A phenylalanine on a loop of the target marked the site we're going to look at, among the greasy side chains of the nearby helices and strands. The target was ATP synthase subunit delta from Candidatus Curtissbacteria, or possibly one domain of it, and the binder was a miniprotein of 75 residues. Nothing here was measured at the bench: both the structures and the effects on binding were computed.

Here is the target sequence: MRSRFNDSALVIFANMVNDTEGVGYLIDQLESLKRFLFKDKEGTISKKTDVFLAQNLVPVFAEIEEKGLEPATDSAQLQFLDWVIGNLKNLPCVKAILAFEPTETFSARLNSDISAEIGQKVILELVVDRHIVAGAIFEYEGKIFGDTLEEKLSLALSRLLQNLSRGKASK

And here is the starting binder: SEETKMFLQAIINYLERKKPTLSKSQQRLADRLIDILRRMKADGSPSDAEVVQEGNELFALFLAKVAFSSDDDDD

The predicted pose of the binder on its target:
Amino acid sequence: MRSRFNDSALVIFANMVNDTEGVGYLIDQLESLKRFLFKDKEGTISKKTDVFLAQNLVPVFAEIEEKGLEPATDSAQLQFLDWVIGNLKNLPCVKAILAFEPTETFSARLNSDISAEIGQKVILELVVDRHIVAGAIFEYEGKIFGDTLEEKLSLALSRLLQNLSRGKASK
Amino acid sequence: SEETKMFLQAIINYLERKKPTLSKSQQRLADRLIDILRRMKADGSPSDAEVVQEGNELFALFLAKVAFSSDDDDD
Repeated sequence: MRSRFNDSALVIFANMVNDTEGVGYLIDQLESLKRFLFKDKEGTISKKTDVFLAQNLVPVFAEIEEKGLEPATDSAQLQFLDWVIGNLKNLPCVKAILAFEPTETFSARLNSDISAEIGQKVILELVVDRHIVAGAIFEYEGKIFGDTLEEKLSLALSRLLQNLSRGKASK
Repeated sequence: SEETKMFLQAIINYLERKKPTLSKSQQRLADRLIDILRRMKADGSPSDAEVVQEGNELFALFLAKVAFSSDDDDD
């Protein structure tokens, strides 16, 4: 793999996201920045976008600038954004079928744990299956992992799920 | 409630049954989770929904670690 840009920048952007929804949103944000790059020949991406830079991206571009990872010219800045977007689209994906609606905190924890075990940053495709009492099923590289308790449901467990409506409360 | 305790106990029972098939490090992880779940089962919670959510989250994190653990014998 050859890169015109420093791969350290990819780590920064990839660590902003945990799941397919988050990646899609980040890609949309980065795409929207492109229209501001040619309004000025000089300056950083953050300076060119000014008040239009999304709040979650402000510290990210500050770090990119501090580490000298951002190119100087408008055309190189365009290629940089395209390069980041392309790499975000190519992050490996783990599908996770859950018994419950995940919180952002849980999703970040799950992503961190799986990425650490695999040895590279992954993105989660999170799916809730209400038929699962407990447990999780994971799919990665065509292999299926995990387990569930659905095979041994008792009447009491079925009533618990029914009484709790969705089986969880999100903070 | 009794149903919430049964839910947590079902996870504990699964872990006890599966524990002999796990690696030594995974067995220690299962033991820690069983201990946490037993304390949750004994402890008062603000609501059944919060207890079920936490139990589900901990179990899912355990299953993820088992699923993706590096192991020389892993297929």

That phenylalanine was the target's F100. The binder's third helix ran past it and ended with F68 nestled among the target's V94, I114, I118, F138, Y140 and F145. From the first helix, the binder's F7 met the target's V133, A134 and L157, while its Y14 made a hydrogen bond to the target's D147. Every mutation was made in the binder, and each trial was compared with the parent, meaning the best design up to that point.

Trial 1 made V52T and E57Y, and predicted binding was weaker. Position 52, on the third helix, had no steady contact either way, and the tyrosine lay against the target's F100 and F106 just as the glutamate had. So the ring found no new partner, while the binder's Q53 lost its hydrogen bond to the backbone of the target's E101.

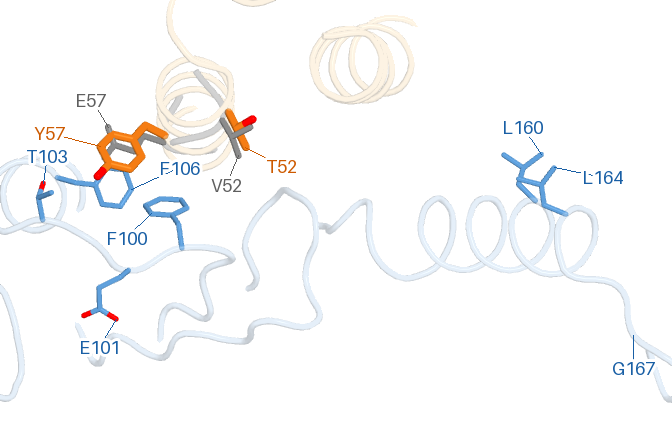
E57Y and V52T near the target's F100, F106 and L164, with old side chains in gray, new ones in orange and target residues in blue. The close-ups each come from a single predicted structure, whose polar contacts are dashed; only those that persist from model to model count as bonds in the text.

Trial 2 paired E16I with N56R, which strengthened predicted binding. Position 16, on the first helix, stayed off the interface. On the third, the asparagine had touched only the target's F100, but the longer arginine also reached A99 and hydrogen-bonded to the backbone of V133. That reach was the likely benefit, though it wasn't tested alone. The binder's Q53 lost its hydrogen bond here too, and its A60 left the target's F106. This design became the parent.

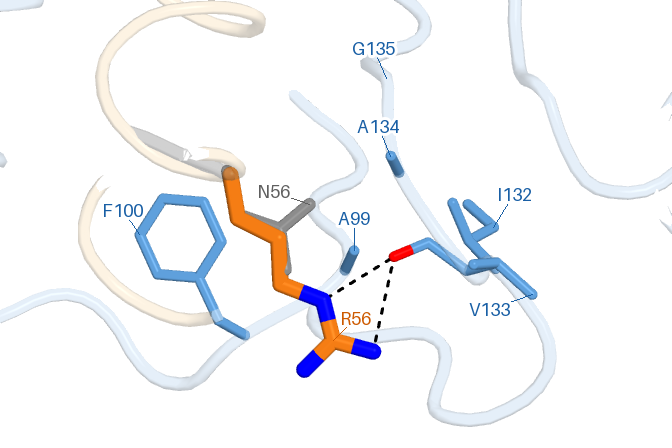
N56R beside the target's A99, F100 and V133.

Trial 3 brought A60L, K65R and F68Y, all on the third helix. Predicted binding was far weaker, and the binder could no longer be placed reliably. In the parent, A60 had rested against the target's F100, K65 had grazed D113 and E117, and F68 had filled its hydrophobic pocket. A bulky leucine or a buried hydroxyl could each have been the trouble.

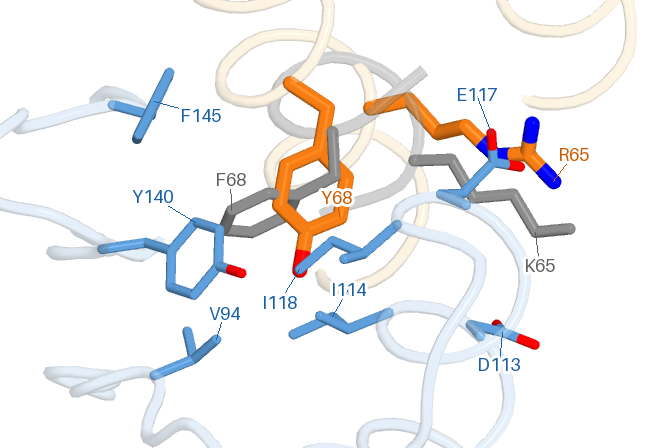
F68Y and K65R laid onto the parent's pose, near the target's D113, I114, E117 and Y140.

With A10S and S23T, in trial 4, predicted binding hardly moved. The first helix's A10 had only brushed the target's L149 and L153, and serine still brushed L149. Loop position 23 stayed clear of the target, and the binder's R56 lost touch with the target's A99 at no evident cost. The parent stood.

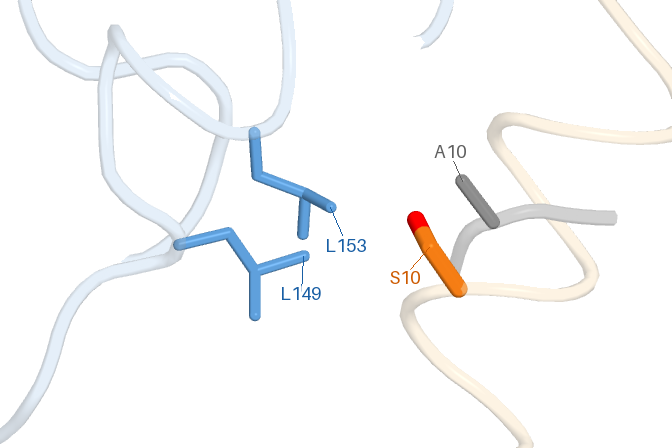
A10S with the target's L149 and L153.

Trial 5 combined L63K with F68Y and gave far weaker predicted binding, with no trustworthy placement. L63, on the third helix, had lain against the target's G135, where a charge might be poorly accommodated. Notice that F68Y had now appeared in two collapses. That suggested its pocket disliked a hydroxyl, although the tyrosine had company both times.

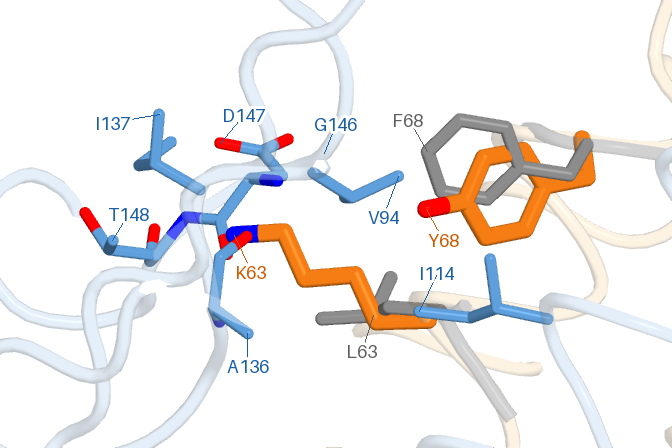
F68Y and L63K laid onto the parent's pose, near the target's V94, I114, A136 and D147.

Trial 6 introduced T4V, K41M and D75N, and predicted binding came out stronger. Valine on the first helix made a faint new contact with the target's L164, while position 41 on the second helix and 75 in the tail touched nothing steadily. That hardly explained the gain, but all three were carried forward. In this new parent, the binder's M6, F7, D48 and V52 lay along the target's L160, L161 and L164.

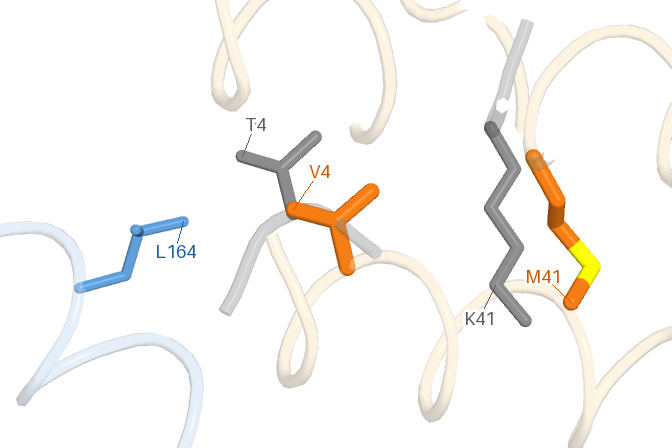
T4V and K41M, with the target's L164.

E2L and S47T, in trial 7, weakened predicted binding. Neither position, one on the first helix and one in a loop, had a steady contact before or after. However, the binder's D48 lost the target's L164, so the threonine next door may have disturbed the start of the third helix.

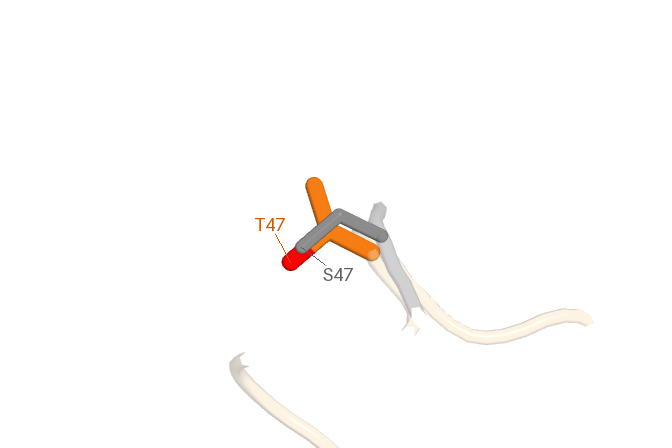
S47T, with no target residue close enough to be drawn.

Trial 8 made K18P, R56E and F68M, and the result was weaker predicted binding. Proline, a poor fit for the first helix, gave up a light touch on the target's D147. Glutamate kept F100 but lost A99 and the bond to V133, since it could not donate to a backbone carbonyl. Methionine added E117 but missed V94 and F145, and the binder's Q53 also left F100. Any of these could have contributed.

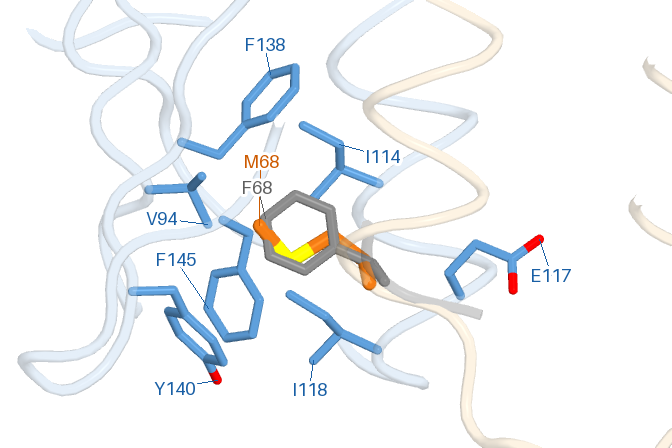
F68M among the target's V94, I114, F138, Y140 and F145.

For D35A and D72E, in trial 9, predicted binding was essentially unchanged. These positions, on the second helix and in the tail, made no steady contact in either form, so presumably the interface had little to notice. The parent was kept.

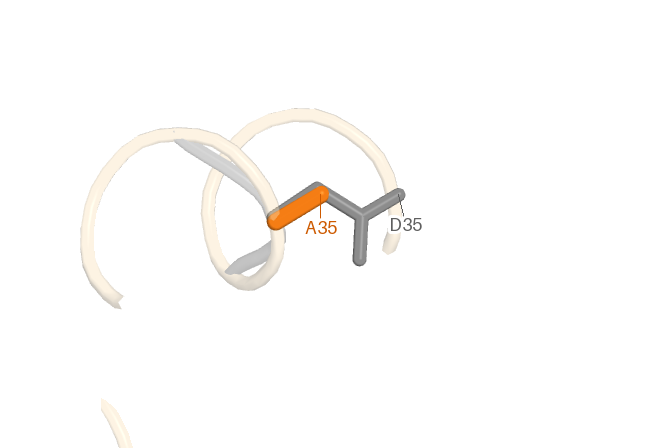
D35A, with no target residue near enough to appear.

Trial 10 put D48L and V52F on the third helix, and predicted binding became far weaker. Leucine only grazed the target's L164, where aspartate had sat firmly, and phenylalanine traded L161 for a slight touch on V133. The binder's F7 lost L161, its I11 lost A134, and R56 moved its backbone hydrogen bond from V133 to A99. It looked as though the added bulk had shifted both contacting helices.

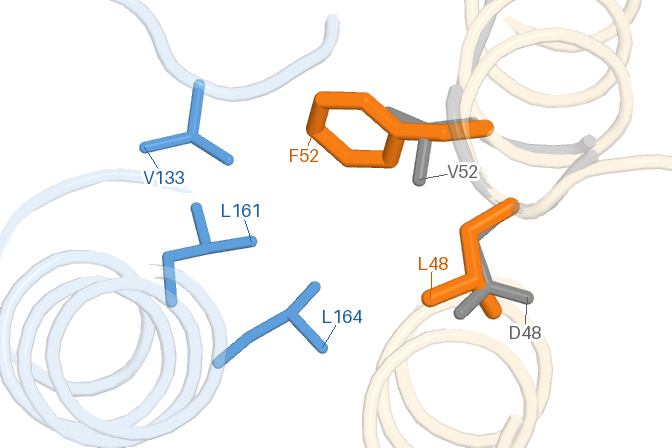
D48L and V52F near the target's V133, L161 and L164.

Trial 11 changed three interface residues with E3V, M6F and L63Y. Far weaker predicted binding followed, and the model could not settle on a dependable arrangement. E3 and M6 had shared the target's L160, and L63 had covered G135, A136 and D147. A tyrosine might have been too large so close to that loop's backbone, but the first-helix mutations were suspects too.

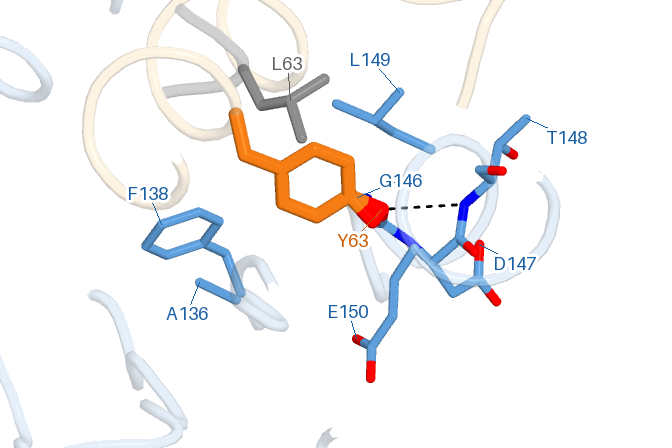
L63Y near the target's A136, F138 and D147.

In trial 12, M6Y, F7I and S69N left predicted binding weaker. Tyrosine lost the target's L160, and isoleucine kept V133 but let go of A134, L157 and L161. Position 69, in the tail, still skimmed E117. The binder's E3, D48 and K65 lost contacts as well, though Q53 regained its bond to E101. The likeliest reading was that the first helix had lost much of its hydrophobic footing.

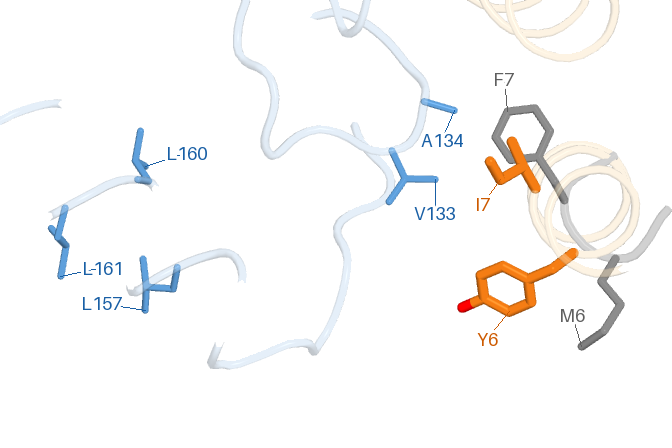
F7I and M6Y facing the target's V133, A134, L157, L160 and L161.

Trial 13 tried F7W with R56N, and predicted binding stayed about level. Asparagine kept the target's F100 but gave up A99 and the bond to V133. Tryptophan lost L157 and L161, kept A134, and made its own hydrogen bond to the V133 backbone, perhaps standing in for the arginine. The binder's D48 and Q53 also lost contacts, and the parent remained.

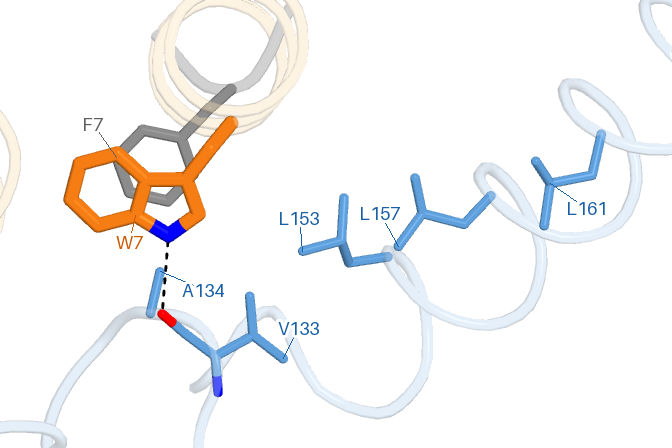
F7W with the target's V133, A134, L157 and L161.

A10V and E57F came in trial 14, where predicted binding was weaker. Valine met the target's L153 as alanine had, and phenylalanine met F100 and F106 as glutamate had, while the binder's I11 came away from A134. As in trial 1, a ring at 57 added no partner, though the retained contacts said little about why the design suffered.

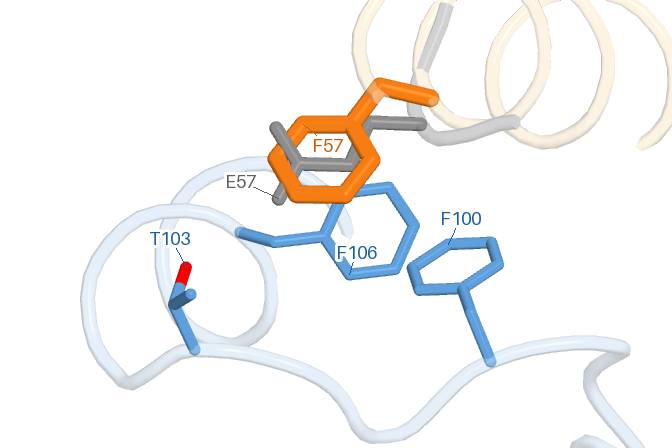
E57F beside the target's F100, T103 and F106.

Trial 15 made E3P, R17Y and Q53P, yielding far weaker predicted binding. Position 3 loosened its hold on the target's L160, position 53 left F100, and the binder's I11 lost A134. Position 17, on the first helix, stayed out of contact. Proline lacks the backbone hydrogen that a helix relies on, so Q53P may well have distorted the third helix.

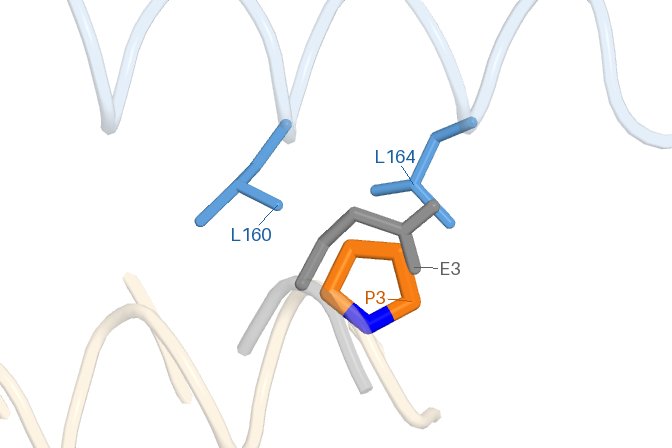
E3P near the target's L160 and L164.

Trial 16 placed A49V and F68L on the third helix, and predicted binding weakened. Valine exchanged a faint contact with the target's K168 for a firmer one with L164, while the binder's D48 lost L164 and its A60 lost F100. Leucine kept I114 and F145 but no longer reached V94, I118, F138 or Y140. Like methionine, it seemed to fill the pocket less completely than phenylalanine.

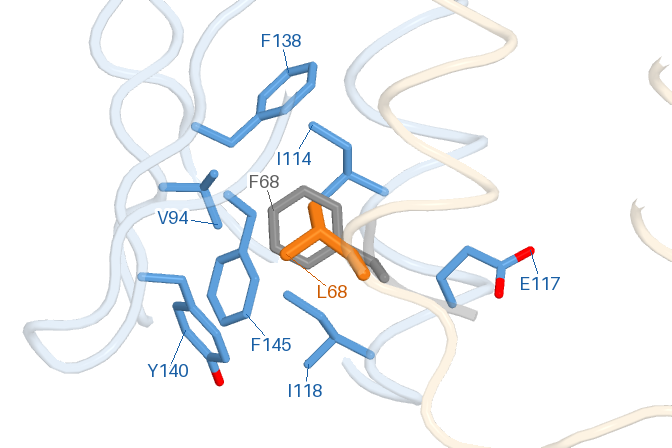
F68L among the target's V94, I114, I118, F138, Y140 and F145.

With L61I and A64P, trial 17 produced far weaker predicted binding and no reliable model of the complex. L61 had leaned on the target's F106, R109 and L110, and A64 had tucked against I114 and F138. Proline and a beta-branched isoleucine both suit a helix less well than the residues they replaced, so this closely fitted stretch may have lost its shape.

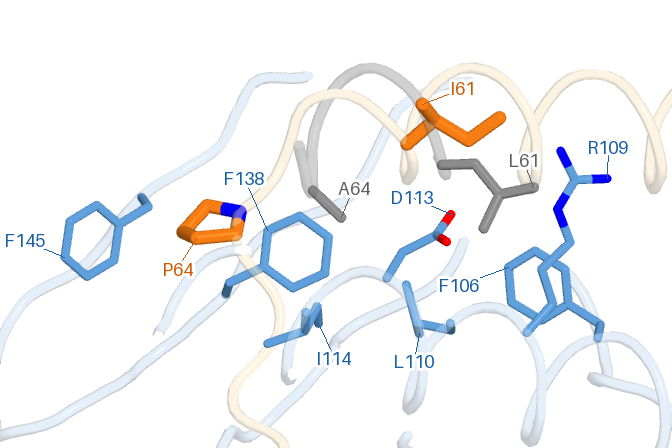
L61I and A64P laid onto the parent's pose, near the target's F106, L110, I114 and F138.

Trial 18 made M6V and F59L, with no appreciable change in predicted binding. Valine still met the target's L160, leucine on the third helix still covered A134 and G135, and the binder's Q53 recovered its bond to E101. Smaller hydrophobic side chains apparently sufficed here, but the parent was retained.

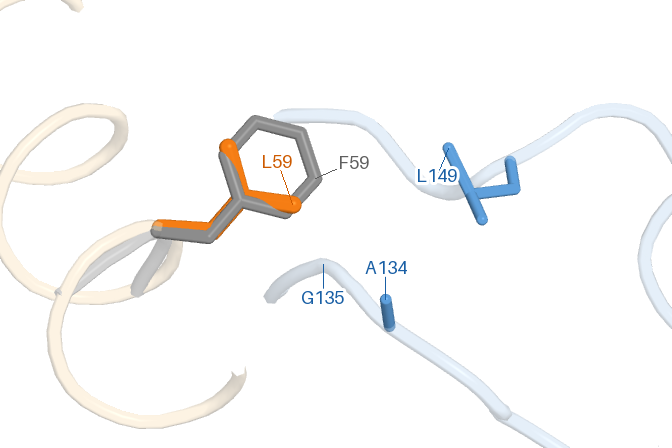
F59L beside the target's A134, G135 and L149.

So the best design was the one from trial 6, carrying T4V, E16I, K41M, N56R and D75N. Its predicted binding was far stronger than the starting design's, and its interface was modelled with confidence.

Here is its sequence: SEEVKMFLQAIINYLIRKKPTLSKSQQRLADRLIDILRRMMADGSPSDAEVVQEGRELFALFLAKVAFSSDDDDN

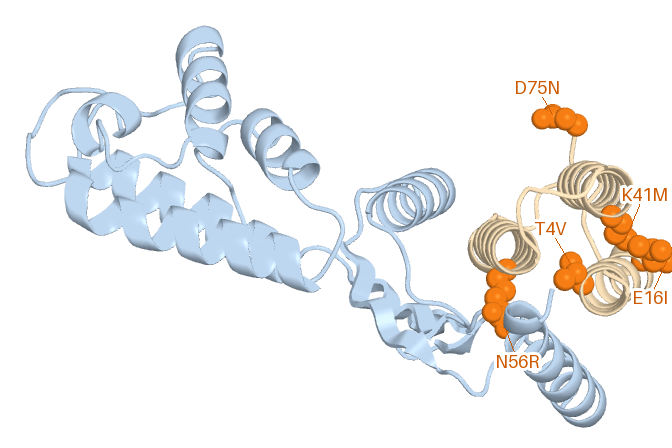
The whole final complex, with the target in pale blue, the binder in pale orange and side chains that differ from the start as orange spheres.

What, then, did this target want? Mutations always came in groups, so these lessons are inferences. The predictions favored phenylalanine at binder position 68, filling the pocket around the target's I114, F138 and Y140. They favored a large aromatic at 7 and a hydrogen-bond donor for the target's V133 backbone, supplied in the best design by R56. Along the third helix, they favored small alanines at 60 and 64 and leucines at 61 and 63. Modest hydrophobic side chains served at 6 and 59, and the binder's Y14, bonded to the target's D147, was never varied.

The predictions went against designs with prolines in the contacting helices, extra bulk at 48 and 52, rings at 6 or 57, lysine or tyrosine at 63, and tyrosine, methionine or leucine at 68. Above all, they favored two intact helices with side chains sized to the target's hydrophobic surface, and a hydrogen bond to the backbone of its loop.